Reshaping a nanobody against Paenibacillus acylphosphatase

The starting design was a 120-residue nanobody that lay across two helices of an acylphosphatase from Paenibacillus, with its CDR3 reaching a neighbouring loop. All structures and binding effects described here were predicted by computation, and none was measured.

Target sequence: MVRKQIVFSGRVQNVGFRLEIYTIAERMKLTGRVQNLNDGSVEVEVQGEEQRISFLVHCMKSLKRASVKKVTMSDLPLNESEKDFTIVK

Starting nanobody: QVQLQESGGGLVQAGGSLRLSCAASGSNFRILAFGWYRQAPGKEREQVAGIASDGFTFYADSVKGRFTISRDNDTVYLQMNSLKPEDTAVYYCAAYATDSSGYGLPRFYWGQGTQVTVSS

In silico complex, binder last:
């Protein structure tokens, strides 16, 4: 059980990217949130089993309608009260 | 639409091996990821392994070192070695797939399952 902050940079906004992250996170039983940032990137805080988080990232890098140029990852403290995955407006 | 068909299940002695196969077929699809799940009687379905389109794999802790997931085009395999009675379950293939253009909304698809029974 780990928590990560992940930032996806490139052509990643307005291509259904947040919806796909949500869909994969739900299937992988990951919790957290995803949002667009003002600089055009997508930021994810995600919590769960580390290999499943990595699987999510690999799936997102393969999407044809997006172009992921950079992925950064940082460790975060666990949020043990978190129960779902949400898209932030 | 995508149809998934599993094969290769059966009865095997503890310590034995089986290889499961799952072929995806249909029209207008592109596979983004495959996975194998299993469900034993009275238990929740659990993910056993996954493989992304770039070849990244993951495994449940209970099968690491014994099971290997692999993919050849639209067919996914699960090589199961050193089988234990605890591995007895119905094994399901799953696919995360979009349309052939790659621009459609991806969805998860399930196979019908194949029984694996490991006797002691």
């Amino acid at each position: 059980m780990v928590r990560k902050q992940i930032v996806f940079s490139g052509r990643v906004q307005n291509v259904g990217f947040r919806l796909e992250i949500y869909t994969i996170a739900e299937r992988m039983k990951l919790t957290g949130r995803v949002q667009n940032l003002n600089d055009g990137s997508v930021e994810v805080e995600v919590q769960g089993e580390e290999q499943r988080i990595s699987f999510l990232v690999h799936c997102m890098k393969s999407l044809k309608r997006a172009s992921v140029k950079k992925v950064t990852m940082s460790d975060l403290p666990l949020n043990e009260s978190e129960k779902d995955f949400t898209i932030v407006k | 639409q995508v149809q998934l068909q599993e094969s290769g299940g059966g009865l095997v002695q503890a310590g034995g091996s089986l290889r499961l196969s799952c072929a995806a077929s249909g029209s207008n699809f592109r596979i983004l990821a495959f996975g194998w799940y299993r469900q034993a009687p009275g238990k929740e379905r659990e993910q056993v392994a996954g493989i992304a389109s770039d070849g990244f794999t993951f495994y449940a802790d209970s099968v690491k070192g014994r099971f290997t997931i692999s993919r050849d085009n639209d067919t996914v395999y699960l090589q199961m070695n050193s089988l234990k009675p605890e591995d007895t379950a119905v094994y399901y293939c799953a696919a995360y797939a979009t349309d052939s253009s790659g621009y459609g909304l991806p969805r998860f698809y399930w196979g019908q399952g194949t029984q694996v029974t490991v006797s002691s």

Residues are numbered sequentially along each chain, without an antibody scheme. The binder's Ala33, Ala52, Phe56 and Phe58 gathered around target Phe55, while Ser53 and Asp54 in CDR2 hydrogen-bonded to target Ser62 and His58, respectively. On the other helix, binder Tyr96 met Glu20, Thr23 and Ile24, and binder Phe108 and Trp110 rested against Arg27. The middle of CDR3 lay along the target's Lys64 and Arg65. Each step below was made on the best design so far, the incumbent, and compared with it.

1. Ser101→Arg + Leu105→Val made the modelled interaction much weaker. In CDR3, Ser101 had formed a backbone hydrogen bond to target Lys64, and Leu105 had touched target Leu19. The variant could not be placed reliably. An arginine near a positively charged loop and a shorter hydrophobic side chain were both plausible liabilities.

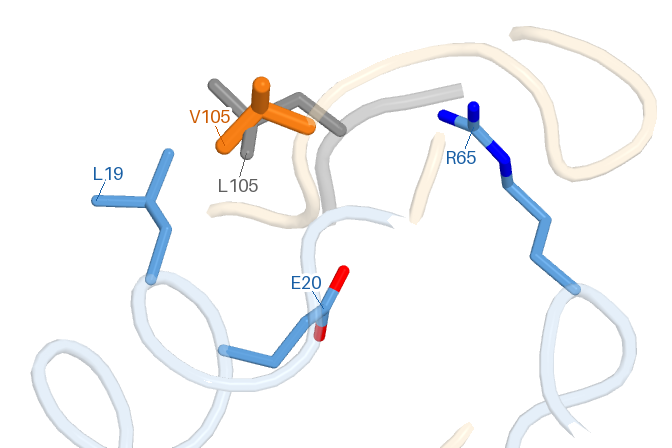
Leu105→Val beside target Leu19, Glu20 and Arg65, with the old side chain in gray, the new one in orange and target residues in blue. Here and below, any dashes link polar atoms that lie close in one sampled model; the text counts only contacts that most of the models share.

2. Gly102→Asp + Phe108→Trp also weakened the predicted interaction greatly. Gly102 had only grazed target Lys64 and Arg65, while Phe108 had leaned on target Arg27. No dependable pose emerged, so the cause could have been the loss of glycine's backbone freedom, the larger ring, or both.

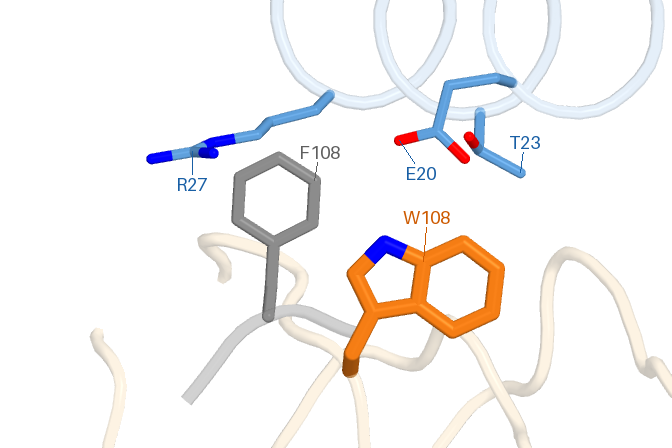
Phe108→Trp with target Glu20, Thr23 and Arg27.

3. With Ile51→Leu + Tyr96→Phe, the modelled interaction got weaker. Either side chain at CDR2 position 51 merely brushed target Phe55. Without its hydroxyl, the ring at 96 kept target Ile24 but lost Thr23 and the hydrogen bond to Glu20, which seems the likelier cost. Elsewhere, binder Glu44 gained a salt bridge to target Lys29, and Gly104 lost its backbone bond to target Arg65.

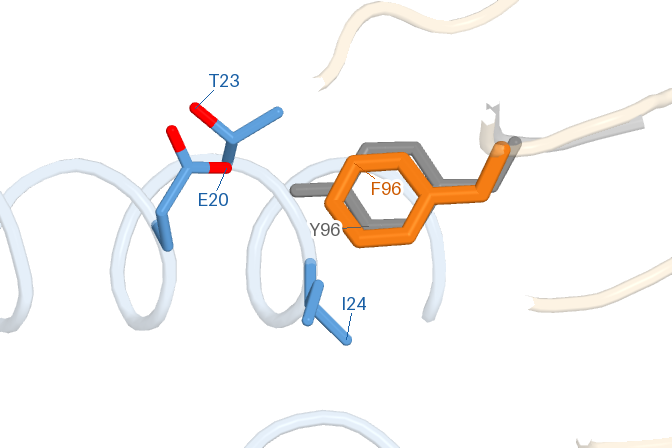
Tyr96→Phe with target Glu20, Thr23 and Ile24.

4. Phe108→Ile left the computed interaction far weaker. Replacing this one CDR3 ring, which had lain against target Arg27, was enough to leave the complex without a credible pose. A flat aromatic face probably suits the arginine better than a short, branched side chain does.

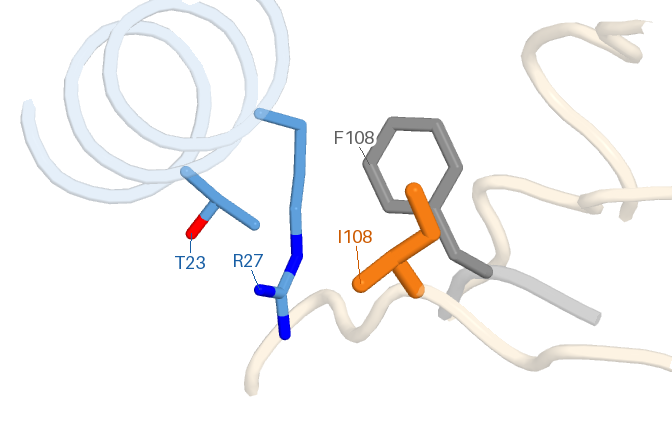
Phe108→Ile with target Thr23 and Arg27.

5. Tyr96→Trp made the modelled interaction much stronger, and this variant became the incumbent. Tyrosine had hydrogen-bonded to target Glu20 and touched Thr23 and Ile24. The indole lay against Glu20 and Ile24 and reached across to Cys59 and Leu63. Filling this largely nonpolar space between the helices apparently outweighed looser contact between binder Ala33 and target Phe55, and the loss of the bond from Ser53 to target Ser62.

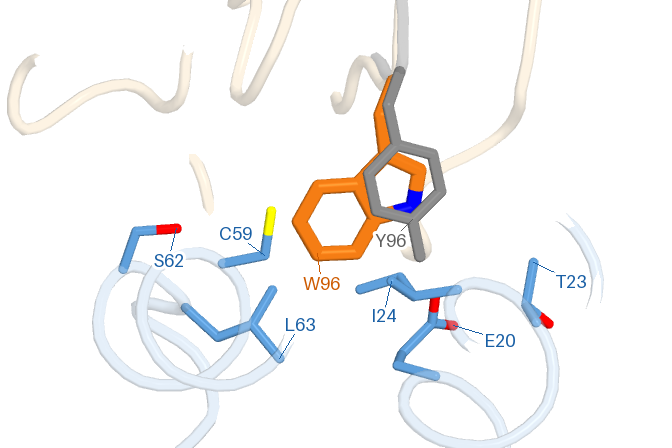
Tyr96→Trp among target Glu20, Thr23, Ile24, Cys59, Ser62 and Leu63.

6. After Phe56→Tyr + Thr98→Pro, the predicted interaction was much weaker. The CDR2 ring still touched target Ser54, Phe55 and His58, and neither residue at CDR3 position 98 made lasting contact. Binder Ser53 regained target Ser62 and Pro106 met target Leu63, while Arg30 and Tyr103 moved off target Lys64. These small changes do not explain so large a drop.

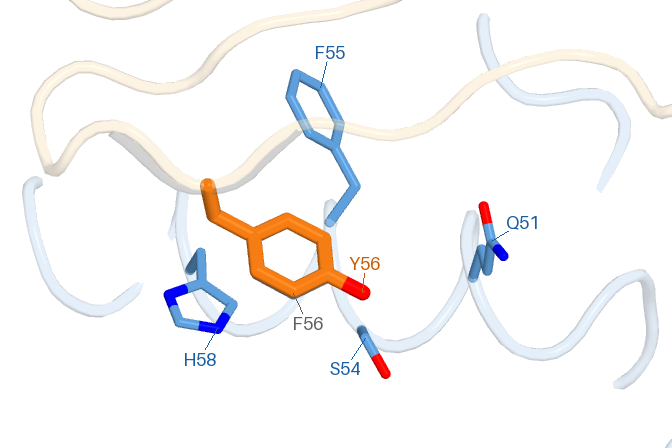
Phe56→Tyr with target Gln51, Ser54, Phe55 and His58.

7. Thr98→Pro + Phe108→Ile sharply weakened the modelled interaction. Thr98 had had no steady partner, whereas Phe108 had covered target Thr23 and Arg27, and the variant found no trustworthy placement. Ile108 had done the same alone in step 4, making it the stronger suspect.

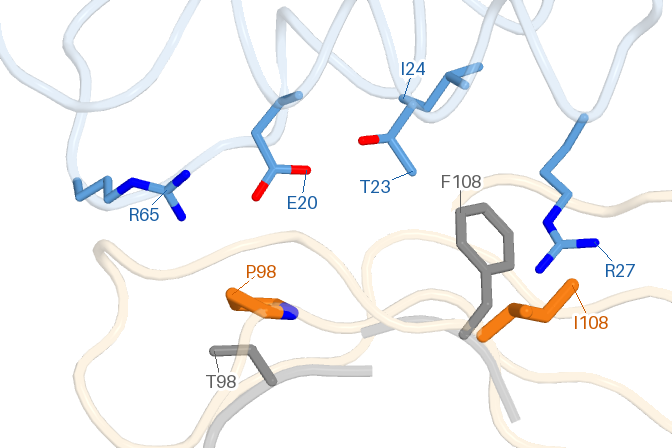
Phe108→Ile and Thr98→Pro with target Glu20, Thr23, Ile24, Arg27 and Arg65.

8. Ala33→Phe + Phe56→Tyr gave a far weaker computed interaction. In CDR1, Ala33 had just reached target Phe55 and Cys59; phenylalanine pressed on both, and on Ile24 and Met28 as well. Tyr56 kept the old ring's partners. The added contacts may have come with crowding, since binder Trp96 already lay against Ile24 and Cys59, but Tyr56 had also featured in step 6 and could have shared the blame.

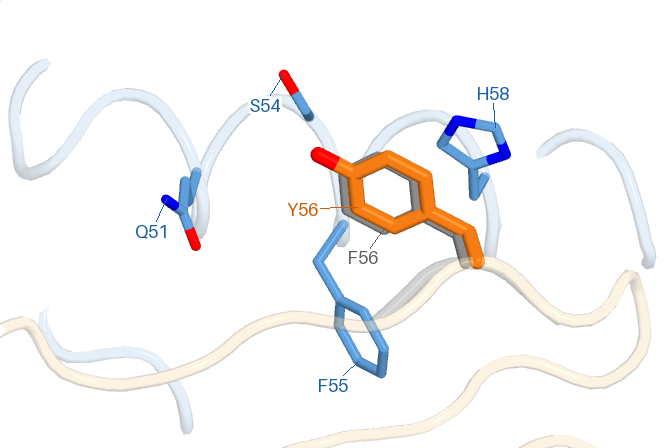
Phe56→Tyr beside target Gln51, Ser54, Phe55 and His58.

9. With Phe58→Tyr + Leu105→Glu, the modelled interaction became much weaker. Phe58 in CDR2 had sat among target Met28, Gln51, Arg52 and Phe55, and Leu105 had by then settled against target Arg65. A glutamate might in principle pair with that arginine, but there was no reliable pose to show this or to separate the swaps.

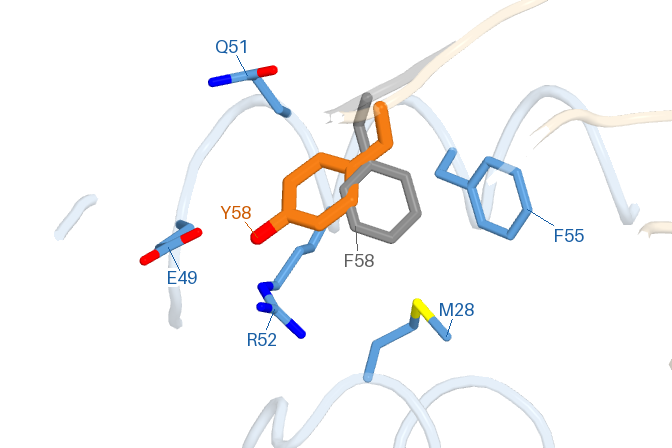
Phe58→Tyr, laid onto the earlier design's pose, with target Met28, Glu49, Gln51, Arg52 and Phe55.

10. Leu32→Phe + Ala33→Phe weakened the predicted interaction severely. Both CDR1 residues had made only glancing contacts, Leu32 with target Ser62 and Leu63, and Ala33 with target Phe55 and Cys59. The variant's position was uncertain; perhaps adjacent rings were more bulk than this surface could accommodate.

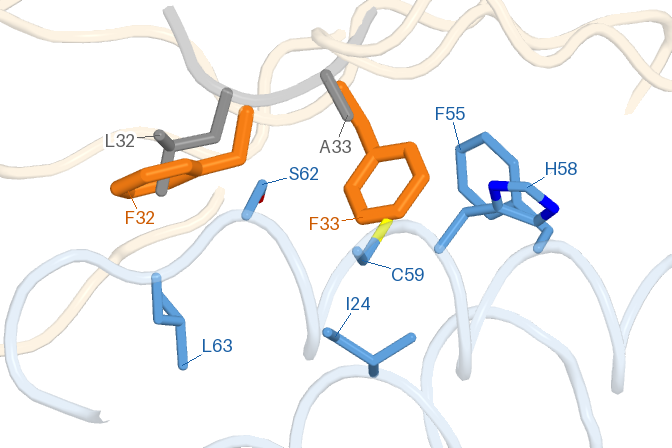
Ala33→Phe and Leu32→Phe, laid onto the earlier design's pose, with target Ile24, Phe55, His58, Cys59, Ser62 and Leu63.

11. Leu32→Arg + Tyr59→Phe likewise produced a much weaker modelled interaction. No convincing complex formed. Binder Tyr59 had bonded to target Gln51 through its backbone, which phenylalanine could also do. Suspicion therefore leans toward Arg32, which would replace a light touch on target Ser62 and Leu63 with positive charge near Lys64, although it was never tested alone.

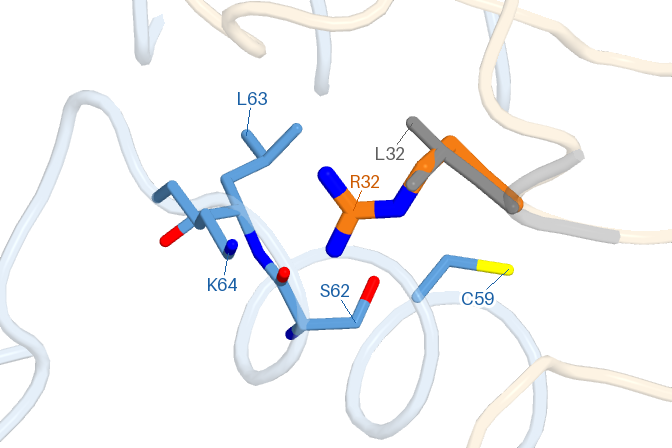
Leu32→Arg, laid onto the earlier design's pose, with target Cys59, Ser62, Leu63 and Lys64.

12. Trp96→Tyr + Gly102→Ser made the computed interaction far weaker. The reversion removed the indole that had spanned target Glu20, Ile24, Cys59 and Leu63, and no secure pose remained. This variant differed from the starting design only by Ser102, which suggests that glycine mattered for the shape of CDR3 despite hardly touching target Lys64 and Arg65. Step 2 fits that reading.

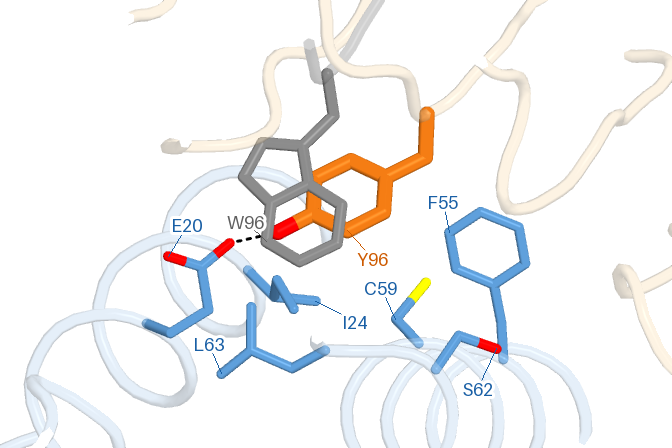
Trp96→Tyr among target Glu20, Ile24, Phe55, Cys59, Ser62 and Leu63.

13. Ala52→Trp greatly weakened the modelled interaction. The alanine's methyl group, in CDR2, had sat directly against target Phe55, and with tryptophan the binder could not be positioned with confidence. Most likely the loop approached the helix too closely to admit an indole.

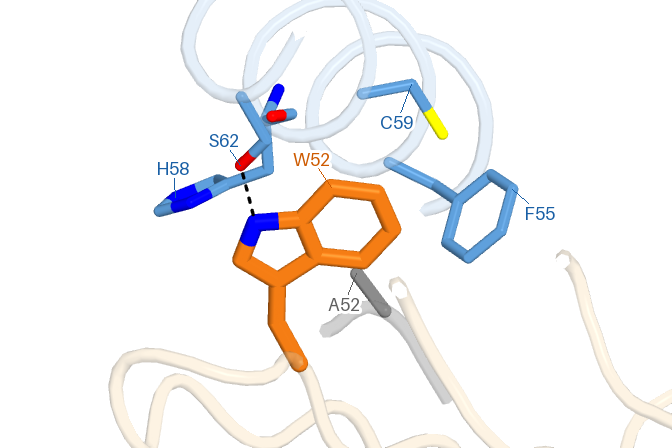
Ala52→Trp with target Phe55, His58, Cys59 and Ser62.

14. With Arg30→Asn + Phe58→Val, the predicted interaction got stronger, and both swaps joined Trp96 in the incumbent. Arg30 in CDR1 had lain against target Lys64, bringing like charges together, whereas Asn30 made no persistent contact. Val58 kept target Gln51, Arg52 and Phe55 but let go of Met28. Relief of repulsion is an attractive explanation, though the smaller residue at 58 may also have helped.

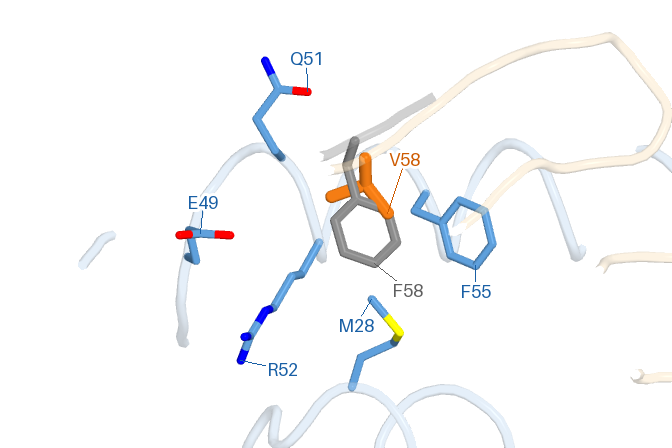
Phe58→Val with target Met28, Glu49, Gln51, Arg52 and Phe55.

15. Phe56→Tyr + Thr98→Pro strengthened the modelled interaction this time, and both were carried forward. Tyr56 retained target Ser54, Phe55 and His58, but the pose shifted, and Pro98 met target Glu20 where threonine had had no steady partner. Binder Asn30 now touched target Lys64 and hydrogen-bonded to its backbone, and Leu32 closed on target Ser62. In exchange, Val58 left target Arg52, and Trp96 lost target Cys59 and a hydrogen bond it had been making to Glu20. The same pair had fared badly in step 6, so its value depended on Asn30, Val58 or both, perhaps because they permitted the new seating.

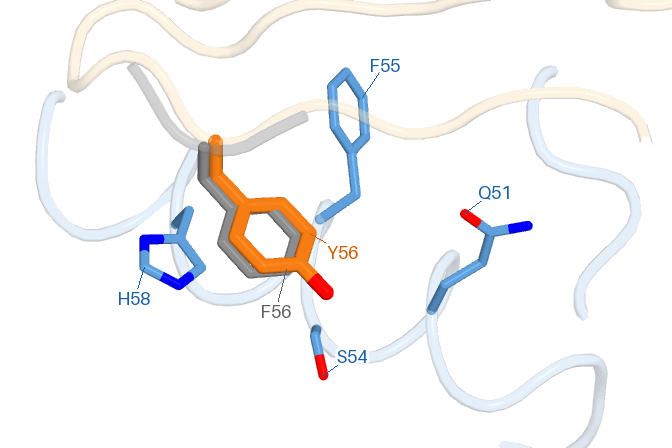
Phe56→Tyr alongside target Gln51, Ser54, Phe55 and His58.

16. Leu32→Gln + Thr57→Val left the computed interaction essentially unchanged, and the incumbent stayed. Leu32 had rested on target Ser62 and Leu63; glutamine kept Leu63 and hydrogen-bonded to the side chain and backbone of Ser62. Val57 gave up threonine's faint contact with target Gln51. Binder Asn30 also lost its hold on target Lys64, and Tyr59 its backbone bond to Gln51, so gains and losses seem to have cancelled.

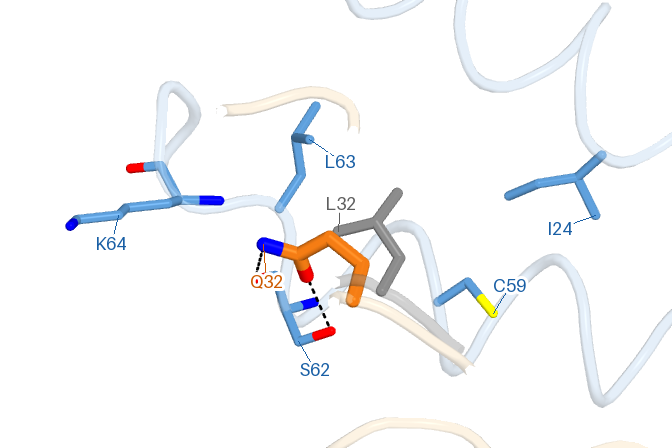
Leu32→Gln with target Ile24, Cys59, Ser62, Leu63 and Lys64.

17. After Asp54→His + Tyr56→Leu, the modelled interaction was much weaker. Asp54 had hydrogen-bonded to target His58, and Tyr56 had covered target Ser54, Phe55 and His58. The binder took a different pose, with Leu56 on target Tyr22 and His54 just reaching Tyr22 and Glu26. The original pair probably helped anchor CDR2 to its helix, though their separate shares are unknown.

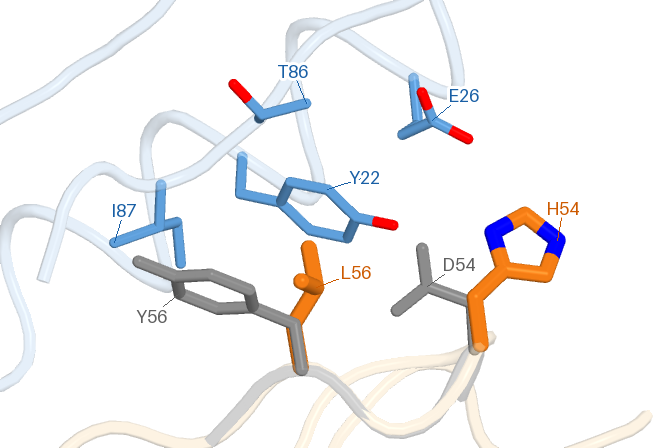
Tyr56→Leu and Asp54→His, with the old binder laid onto the new pose, near target Tyr22, Glu26, Thr86 and Ile87.

18. Trp96→Tyr + Ser100→Asp weakened the predicted interaction. In the incumbent, Trp96 lay against target Thr23, Ile24, Arg27, Met28 and Phe55, and tyrosine held none of them steadily. Ser100 had skimmed target Arg65, but aspartate formed no salt bridge there. Binder Asn30 lost its bond to target Lys64 and Pro98 left target Glu20, while Phe108 picked up target Thr23. Given step 5, the missing indole was probably the main cost.

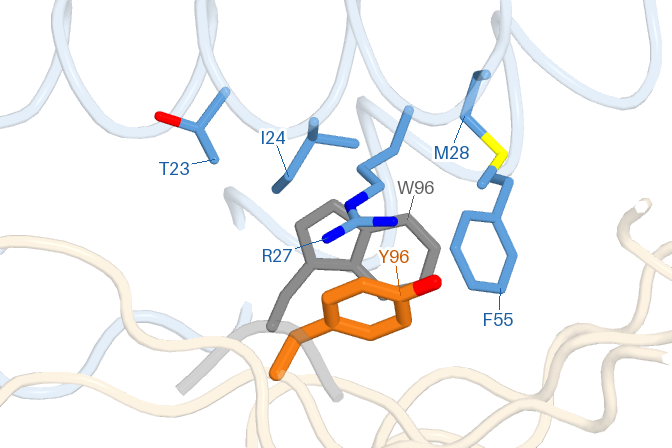
Trp96→Tyr with target Thr23, Ile24, Arg27, Met28 and Phe55.

The best design overall came from step 15 and carried Arg30→Asn + Phe56→Tyr + Phe58→Val + Tyr96→Trp + Thr98→Pro. Its modelled interaction was much stronger than that of the starting design, and its interface was predicted with confidence.

Final nanobody: QVQLQESGGGLVQAGGSLRLSCAASGSNFNILAFGWYRQAPGKEREQVAGIASDGYTVYADSVKGRFTISRDNDTVYLQMNSLKPEDTAVYYCAAWAPDSSGYGLPRFYWGQGTQVTVSS

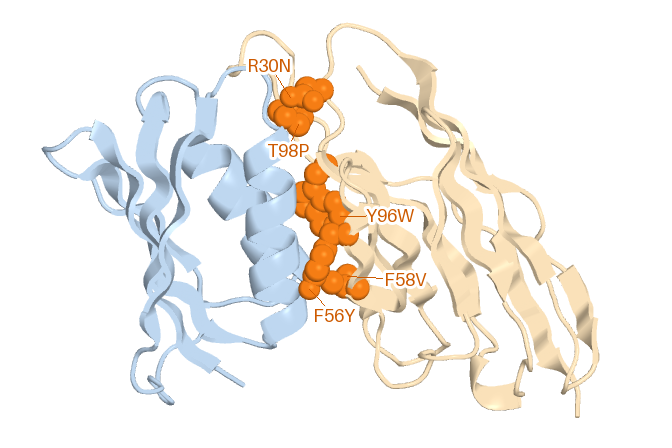
The whole final complex, with the target in pale blue, the binder in pale orange and the side chains that differ from the start as orange spheres.

For this target, the predictions favored a binder that covers the nonpolar surface around Ile24, Met28 and Phe55. Tryptophan at binder position 96 was the clearest preference, and the only gain isolated by a single swap. Around target Phe55, they favored a small residue at binder position 52, and probably at 33, with an aromatic ring at 56 and Asp54 bonding to target His58. Against target Arg27, they favored phenylalanine at 108, accompanied by Trp110. Polar contacts completed the final interface, including binder Ser53 with target Ser62, Tyr37 with the backbone of target Arg27, and salt bridges from binder Glu44 and Arg107 to target Lys29 and Glu20, though these binder positions were never varied.

Neutral Asn30 and compact Val58 were favored as a pair, and Tyr56 with Pro98 only once that pair was present. The predictions argued against tryptophan at 52 and isoleucine at 108. Less directly, because those swaps came in pairs, they also discouraged large rings at 32 and 33, replacing Gly102, and placing arginine near the target's Lys64 and Arg65.